Substitutions in a nanobody directed at an avian immunoglobulin domain-containing protein

The target was an immunoglobulin domain-containing protein from Neognathae, possibly a single domain of it: MIISKAKTNGVIDQSPLSVIAQQGESINITCTLESAHEEIIFFKAHIQLEKLLHASSQKAVTISHAFANRLEFSNQEKELVITLHNLQKNDTDMYVCAAVLKNSLTMSESGTMVLVEGTVCLIRNN

The starting nanobody, numbered sequentially like the target, was: QVQLVESGGGLVQAGGSLRLSCAASGSIIRYANVGWYRQAPGKQRELVAAITSIGSTNYADSVKGRFTLSRDNAKNTVYLQMNSLKPEDTAVYYCNVELFESYWGQGTQVTVSS

This is the structural model for those sequences.
């Protein structure tokens, strides 16, 4: 059946839709674009609106202070992969890819819901 | 940029209803703070209704109980249902969308005749 029809018209396909990570872990978020774009923006938007990454070929890359040493990305022709390292409980949020082409902003419709769980020792030195 | 298109304005008799729509490009409505403002001739632009990205609503006292703001994320559209309209509701109504920057529509005229 045709799942991909929901992703047309400049839609950014983002995966995974959700992820549960343990505190201290790293995750990858993949965003597939229909075409090459001039700017990429990655932000969190549910609990706190905050731009995390703003990149273009013509301007310096900006990474937020909260993720300055914890965010890596690769920006291929039609694929953006963002790696968030050393996740903490307060990193729990919705993470969204966006792209700009000729002053037109397009955002992922789904985002990725990230839940970061604390490390709780439920089992004695087994 | 984001493009905003308001529609649904027009001429209506007092006591009537209108529904305003604000359609946005780029899937922005689900992440943004959205509001409706109005400006009558010779008056300052005033907030009518707003909804935050997390769903908190705020209405001007003059419209509480008569106007309802809603959001349809699948259609990337915000609505303002205006009931029990009064001549003092006559104004140009503007959609506002705020995400990193503030975006404004061109406005739609609402005229309420007595």
């Amino acid at each position: 059946m045709i799942i991909s029809k929901a992703k047309t018209n400049g839609v950014i396909d983002q995966s995974p839709l959700s992820v549960i990570a343990q505190q201290g872990e790293s995750i990858n978020i993949t965003c597939t674009l229909e075409s090459a774009h001039e700017e990429i923006i990655f932000f969190k938007a549910h609990i706190q609106l905050e731009k995390l990454l703003h990149a273009s070929s013509q301007k310096a890359v900006t990474i937020s202070h909260a993720f300055a040493n914890r965010l890596e990305f690769s920006n291929q022709e039609k694929e953006l992969v963002i790696t968030l390292h050393n996740l903490q409980k307060n990193d729990t949020d919705m993470y969204v890819c966006a792209a700009v082409l000729k002053n037109s902003l397009t955002m992922s419709e789904s985002g990725t819901m990230v839940l970061v769980e604390g490390t709780v020792c439920l089992i004695r030195n087994n | 940029q984001v493009q905003l298109v308001e529609s649904g304005g027009g001429l209506v008799q007092a006591g009537g209803s209108l529904r305003l729509s604000c359609a946005a490009s780029g899937s922005i409505i689900r992440y943004a703070n959205v509001g409706w403002y109005r400006q009558a001739p010779g008056k300052q632009r005033e907030l009518v209704a707003a909804i935050t990205s997390i769903g908190s609503t705020n209405y001007a006292d003059s419209v509480k109980g008569r106007f309802t703001l809603s959001r349809d994320n699948a259609k990337n559209t915000v609505y303002l249902q205006m009931n029990s309209l009064k001549p003092e509701d006559t104004a140009v109504y503007y959609c506002n969308v705020e995400l990193f920057e503030s975006y404004w529509g061109q406005g739609t005229q609402v005229t309420v005749s007595s």

All structures and outcomes described here came from computed predictions, and no affinity was measured.

Round 1 made the substitution I54P in CDR2 of the nanobody, where Ile54 only grazed the target's His46. The change was predicted to be neutral. Proline kept no consistent contact with the target, which suggested that the isoleucine had contributed little. The starting sequence remained the working design.

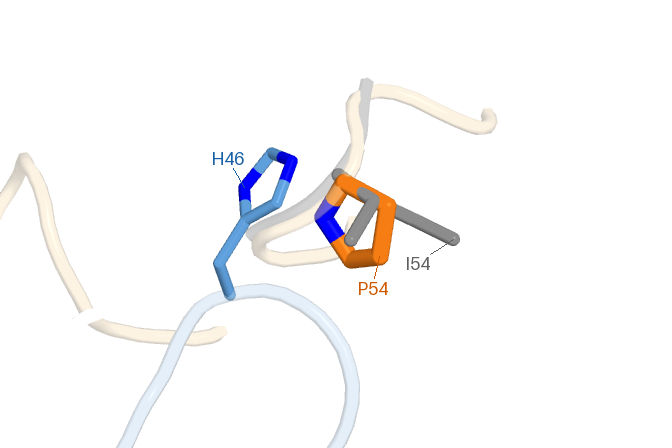
I54P near the target's His46, with the old side chain in gray, the new one in orange and the target in blue. Dashes in these pictures mark polar contacts in a single prediction; some don't hold up in repeat predictions, and the text doesn't count them.

Round 2 combined G26Y in CDR1 with L99Y in CDR3. Gly26 had formed a backbone-to-backbone hydrogen bond with the target's Met107, and Leu99 had rested against the target's Leu49 and Met107. The pair was predicted to be strongly deleterious and was dropped. The model could no longer place the nanobody reliably. Either tyrosine might have crowded the region around Met107, but their effects could not be separated.

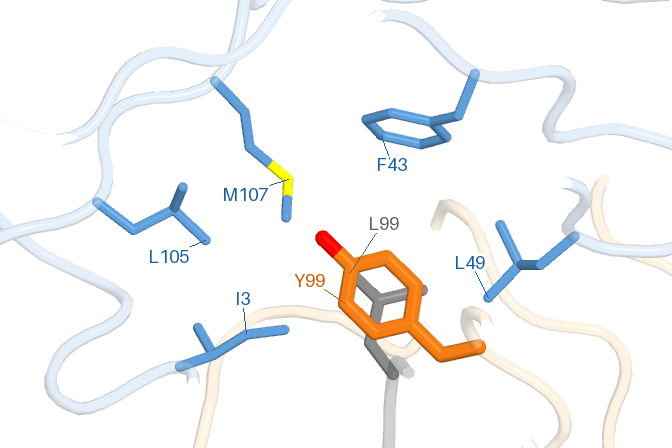
L99Y with the target's Ile3, Phe43, Leu49, Leu105 and Met107.

In round 3, S53A removed the hydroxyl from a CDR2 serine that lightly brushed the target's Ala45. By the model, this variant was less likely to bind, and it was set aside. No dependable complex emerged. So faint an original contact did not explain the loss, although a polar group may have been useful here.

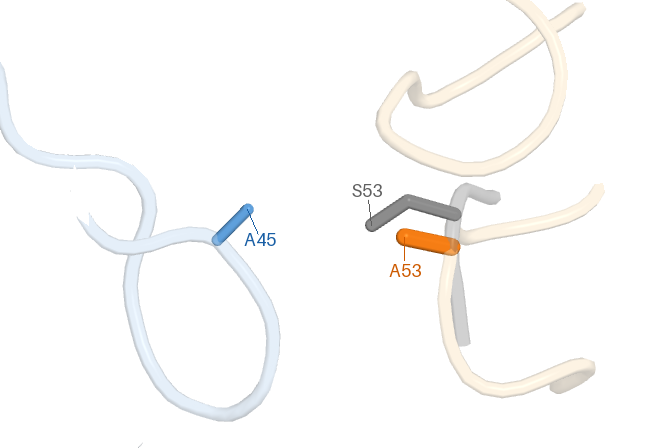
S53A beside the target's Ala45.

Round 4 tested F100R in CDR3, where Phe100 lay against the target's Phe43, Leu49 and Lys51. The substitution was predicted to be very harmful and was not kept. The binding arrangement became uncertain. Arginine would have replaced a flat, nonpolar ring with a flexible, charged group, probably a poor match for two hydrophobic neighbors and a positively charged lysine.

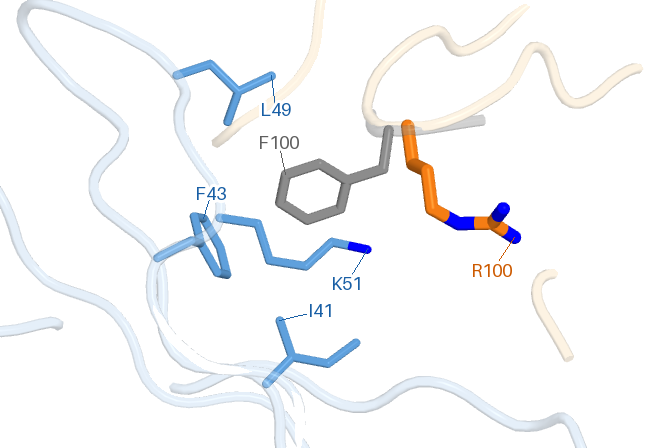
F100R, overlaid on the earlier design's pose, with the target's Ile41, Phe43, Leu49 and Lys51.

Round 5 paired Y31N with F100E. Tyr31, in CDR1, had contacted the target's Phe43, Val96 and Met107 and hydrogen-bonded to the backbone of Ser108, while Phe100 had met Phe43, Leu49 and Lys51. The variant was far less likely to bind, by the model, and the working design stood. Again there was no trustworthy placement. Glutamate might in principle have paired with Lys51, but the two substitutions stripped aromatic rings from a largely hydrophobic surface, a plausible cause of the decline.

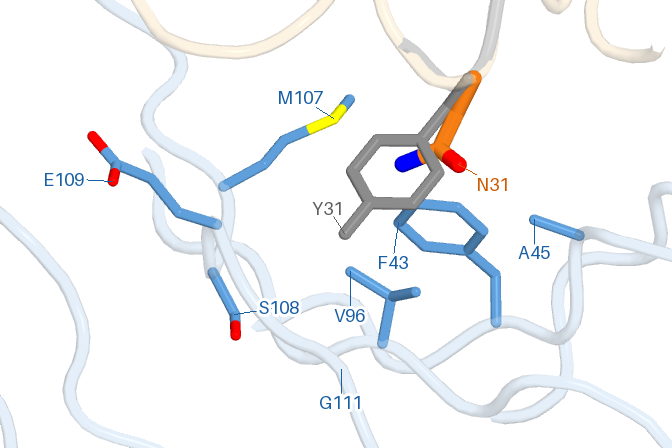
Y31N, overlaid on the earlier design's pose, with target residues including Phe43, Val96, Met107 and Ser108.

Round 6 introduced S27N and Y31W, both in CDR1. Ser27 had leaned on the target's Met107, and Tyr31 had covered Phe43, Val96 and Met107 while bonding to the Ser108 backbone. Together they were predicted to be beneficial, and the variant became the working design. Asn27 stayed against Met107 and added a hydrogen bond to its backbone. Trp31 preserved the tyrosine's interactions and also reached the target's Ala45, Met94, Ser110 and Gly111. The broader indole ring and the new polar bond were both credible sources of the gain, and neither was tested alone.

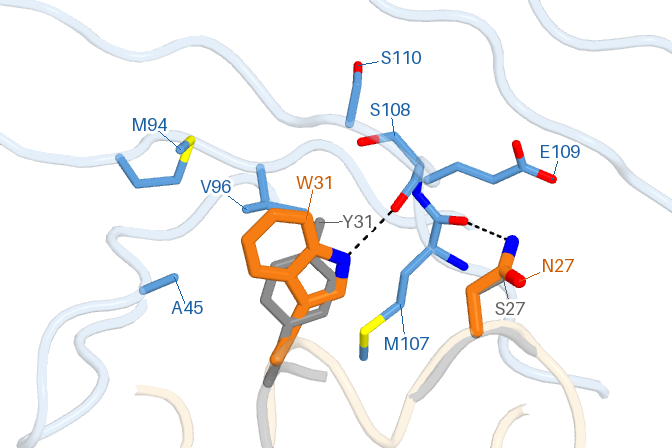
Y31W and S27N with target residues including Ala45, Met94, Val96, Met107, Ser108 and Ser110.

Round 7 made W31L and S53Y. Trp31 had spread across the target from Phe43 and Met94 to Met107 and Gly111, whereas Ser53 had just skimmed Ala45 and His46. This combination was predicted to be highly deleterious and was discarded. The model found no convincing way to dock it. Leucine, though hydrophobic, lacked tryptophan's breadth and could not donate a side-chain hydrogen bond. Tyrosine might also have been too bulky at position 53, so the cause remained ambiguous.

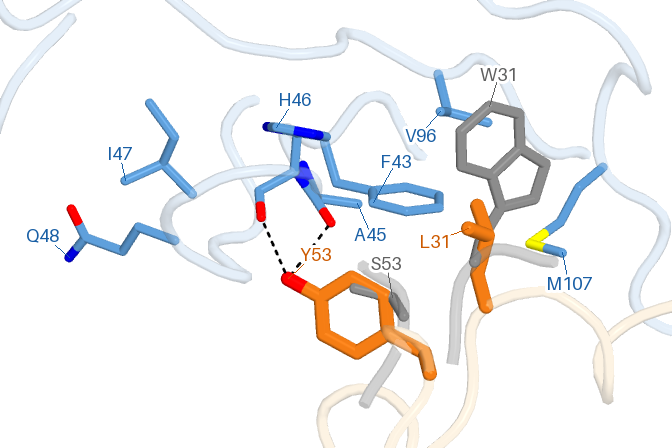
W31L and S53Y with target residues including Phe43, Ala45, His46, Val96 and Met107.

In round 8, L99V and Y103L altered CDR3. Leu99 had touched the target's Leu49 and Met107, and the nanobody's Tyr103 had no persistent partner on the target. The prediction was that the pair would be very harmful, so neither was retained. Val99 reached Leu49 but not Met107. Leu103 met the target's Asn103 and Leu105, and Phe100 picked up Met107, but the nanobody's Arg30 lost both its contact with the target's Glu109 and its hydrogen bond to that residue's backbone. The changes in CDR3 seemed to have shifted the interface at the expense of CDR1.

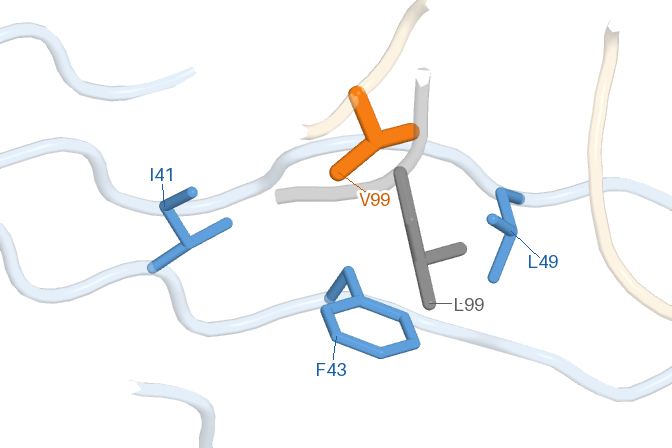
L99V, with the earlier nanobody overlaid on the new pose, near the target's Ile41, Phe43 and Leu49.

Round 9 tried F100W. In the working design, Phe100 sat against the target's Ile41, Phe43 and Lys51. The substitution was predicted to be helpful and was carried forward. Trp100 held those contacts and extended to Leu105 and Met107. In addition, the nanobody's Asn27 gained contact with the target's Glu109, and Ile28 with Leu105. The larger ring probably covered more of the hydrophobic surface, without the charge that arginine had brought to this position.

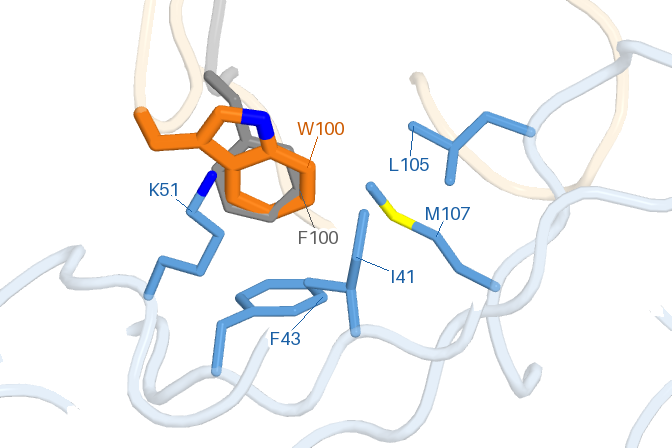
F100W with the target's Ile41, Phe43, Lys51, Leu105 and Met107.

Round 10 combined S53N and I54T in CDR2. Ser53 was in marginal contact with the target's Ala45 and His46, and Ile54 now rested on His46. The pair was predicted to be harmless but no improvement, leaving the working design unchanged. Asn53 formed a hydrogen bond to the Ala45 backbone, while the smaller Thr54 only brushed His46. A gain and a loss may have canceled, or both may have been too minor to matter.

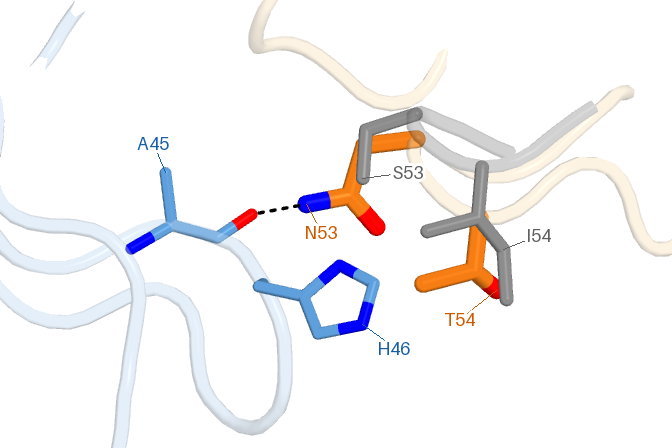
S53N and I54T beside the target's Ala45 and His46.

Round 11 made N27I and W100Y. Asn27 had bonded to the backbone of the target's Met107 and contacted Met107 and Glu109, and Trp100 had spanned Ile41, Phe43, Lys51, Leu105 and Met107. By the model, the variant was much less likely to bind, and it was rejected. Ile27 retained only nonpolar contact with Met107, and Tyr100 fell short of Leu105. Although Leu99 gained the target's Phe43, the backbone bonds from the nanobody's Gln1 to Leu105 and Gly26 to Met107 disappeared, as did Val2's contact with Leu105. Either substitution could have loosened the hold on this stretch of the target.

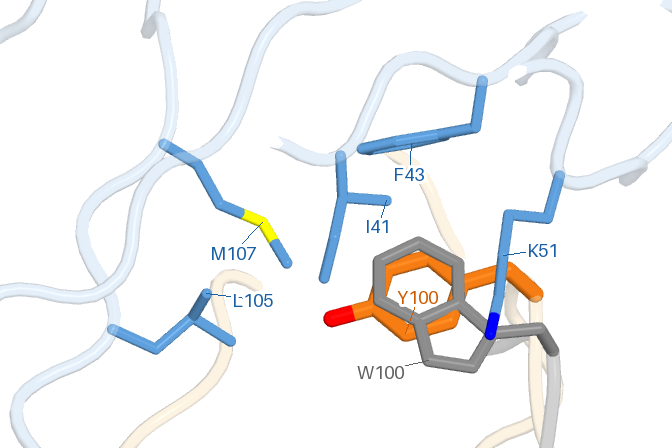
W100Y with the target's Ile41, Phe43, Lys51, Leu105 and Met107.

In round 12, R30K in CDR1 accompanied I54W in CDR2. Arg30 had lain along the target's Glu109, forming a salt bridge and a hydrogen bond to its backbone, and Ile54 had contacted His46. The two were predicted to be deleterious and were not adopted. Lys30 kept only the backbone bond, and Trp54 found nothing beyond His46. The nanobody's Val2 also parted from Leu105, and Asn27 from Glu109. Arginine's broad guanidinium group may have engaged the glutamate in a way lysine could not, though Trp54 could have shared responsibility.

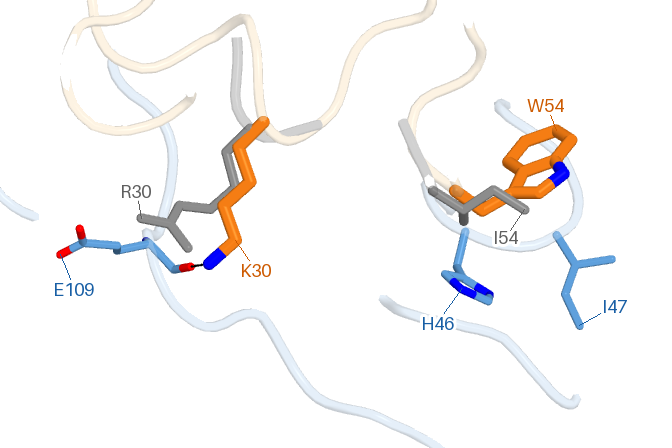
R30K and I54W with the target's His46, Ile47 and Glu109.

Round 13 tested I28V in CDR1, where Ile28 touched the target's Leu105 and Met107. The predicted effect was neutral, and isoleucine stayed in the working design. The shorter valine retained Met107 and gave up Leu105, implying that the latter contact was dispensable.

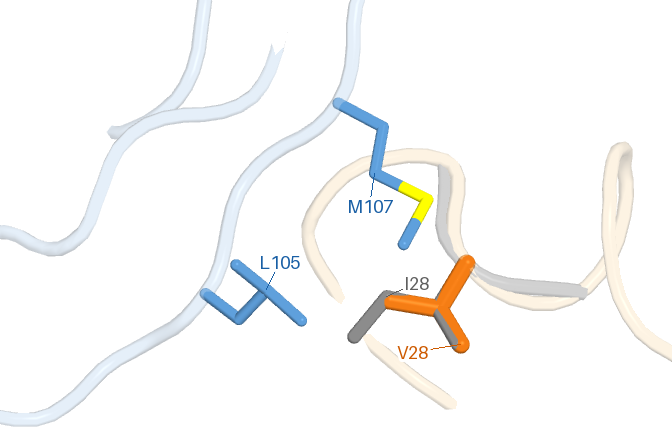
I28V beside the target's Leu105 and Met107.

Round 14 joined I28V to S53N, replacing the isoleucine next to the target's Leu105 and Met107 and the serine at the fringe of Ala45 and His46. The variant was about as likely to bind as the working design, by the model, and did not replace it. Val28 again touched only Met107, and Asn53 again bonded to the Ala45 backbone. Since I28V alone had been neutral, the added hydrogen bond apparently offered little net benefit.

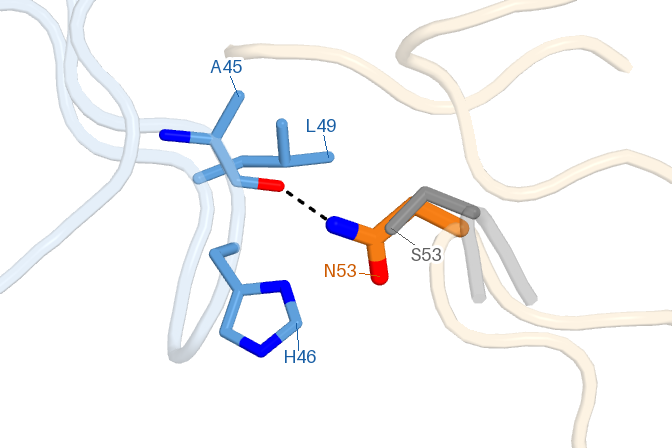
S53N with the target's Ala45, His46 and Leu49.

Round 15 made G26E at the CDR1 glycine whose backbone bonded to that of the target's Met107. This was predicted to be harmful, and glycine was kept. Glu26 bonded to the Leu105 backbone instead, and Leu99 gained Phe43. However, the nanobody's Gln1 and Val2 lost their interactions with Leu105, and Asn27 lost its hydrogen bond to Met107. Glycine's small size and backbone freedom probably allowed the chains to lie close together, which would also fit the result with tyrosine in round 2.

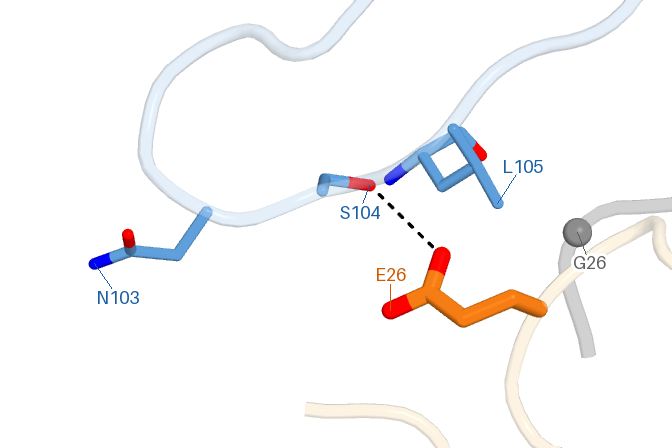
G26E, with the earlier nanobody overlaid on the new pose, near the target's Asn103, Ser104 and Leu105.

Round 16 paired I28V with N33R, both in CDR1. Ile28 had contacted the target's Leu105 and Met107, while Asn33 made no lasting contact with the target. The combination was predicted to be beneficial and became the working design. Val28 touched Met107, Arg33 likewise stayed clear of the target, and the nanobody's Ser53 gained a hydrogen bond to the target's His46. Because I28V alone had been neutral, N33R was the likely source of the gain, at least alongside valine. Its own contacts offered no explanation, but it may have acted indirectly by positioning nearby loops.

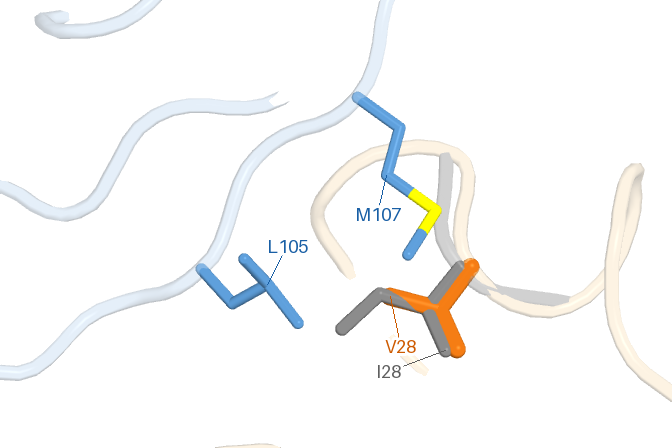
I28V with the target's Leu105 and Met107.

The best design overall came from round 16 and carried S27N, I28V, Y31W, N33R and F100W. By the model, it was far more likely to bind than the starting nanobody, and its interface was predicted with confidence.

Its sequence was: QVQLVESGGGLVQAGGSLRLSCAASGNVIRWARVGWYRQAPGKQRELVAAITSIGSTNYADSVKGRFTLSRDNAKNTVYLQMNSLKPEDTAVYYCNVELWESYWGQGTQVTVSS

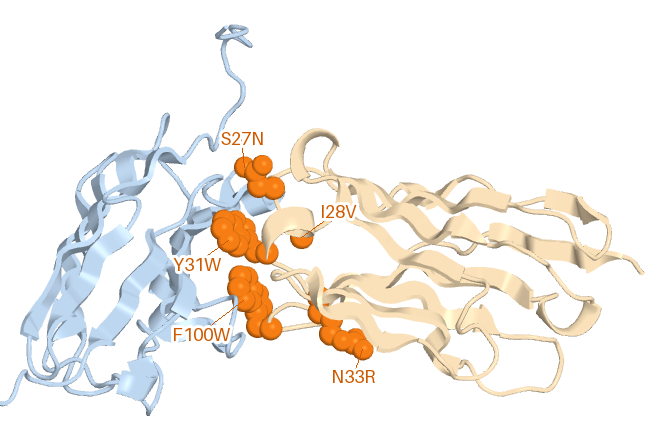
The whole final complex, with the target in pale blue, the nanobody in pale orange and the side chains that differ from the start as orange spheres.

The predictions favored large aromatic side chains over the target's hydrophobic strand surface. Trp31 covered Phe43, Met94, Val96 and Met107 and bonded to the Ser108 backbone, while Trp100 lay against Ile41, Phe43, Lys51 and Met107. Val28 and Leu99 added aliphatic contact with Met107, and isoleucine served as well as valine at 28 when compared directly. Beside this patch, the model favored polar attachments: glycine at 26 and asparagine at 27 for the Met107 backbone, the Gln1 backbone for that of Leu105, and arginine at 30 for Glu109. Near the target's Ala45 and His46, a small polar serine or asparagine suited position 53, and position 54 was fairly tolerant. Arginine at 33 appeared helpful without touching the target.

The clearest things to avoid, by these predictions, were glutamate at 26, alanine at 53 and arginine at 100, each harmful on its own. Smaller residues at 31, glutamate or tyrosine at 100, isoleucine at 27, lysine at 30 and replacements for Leu99 were also suspect, although they were tested only in pairs.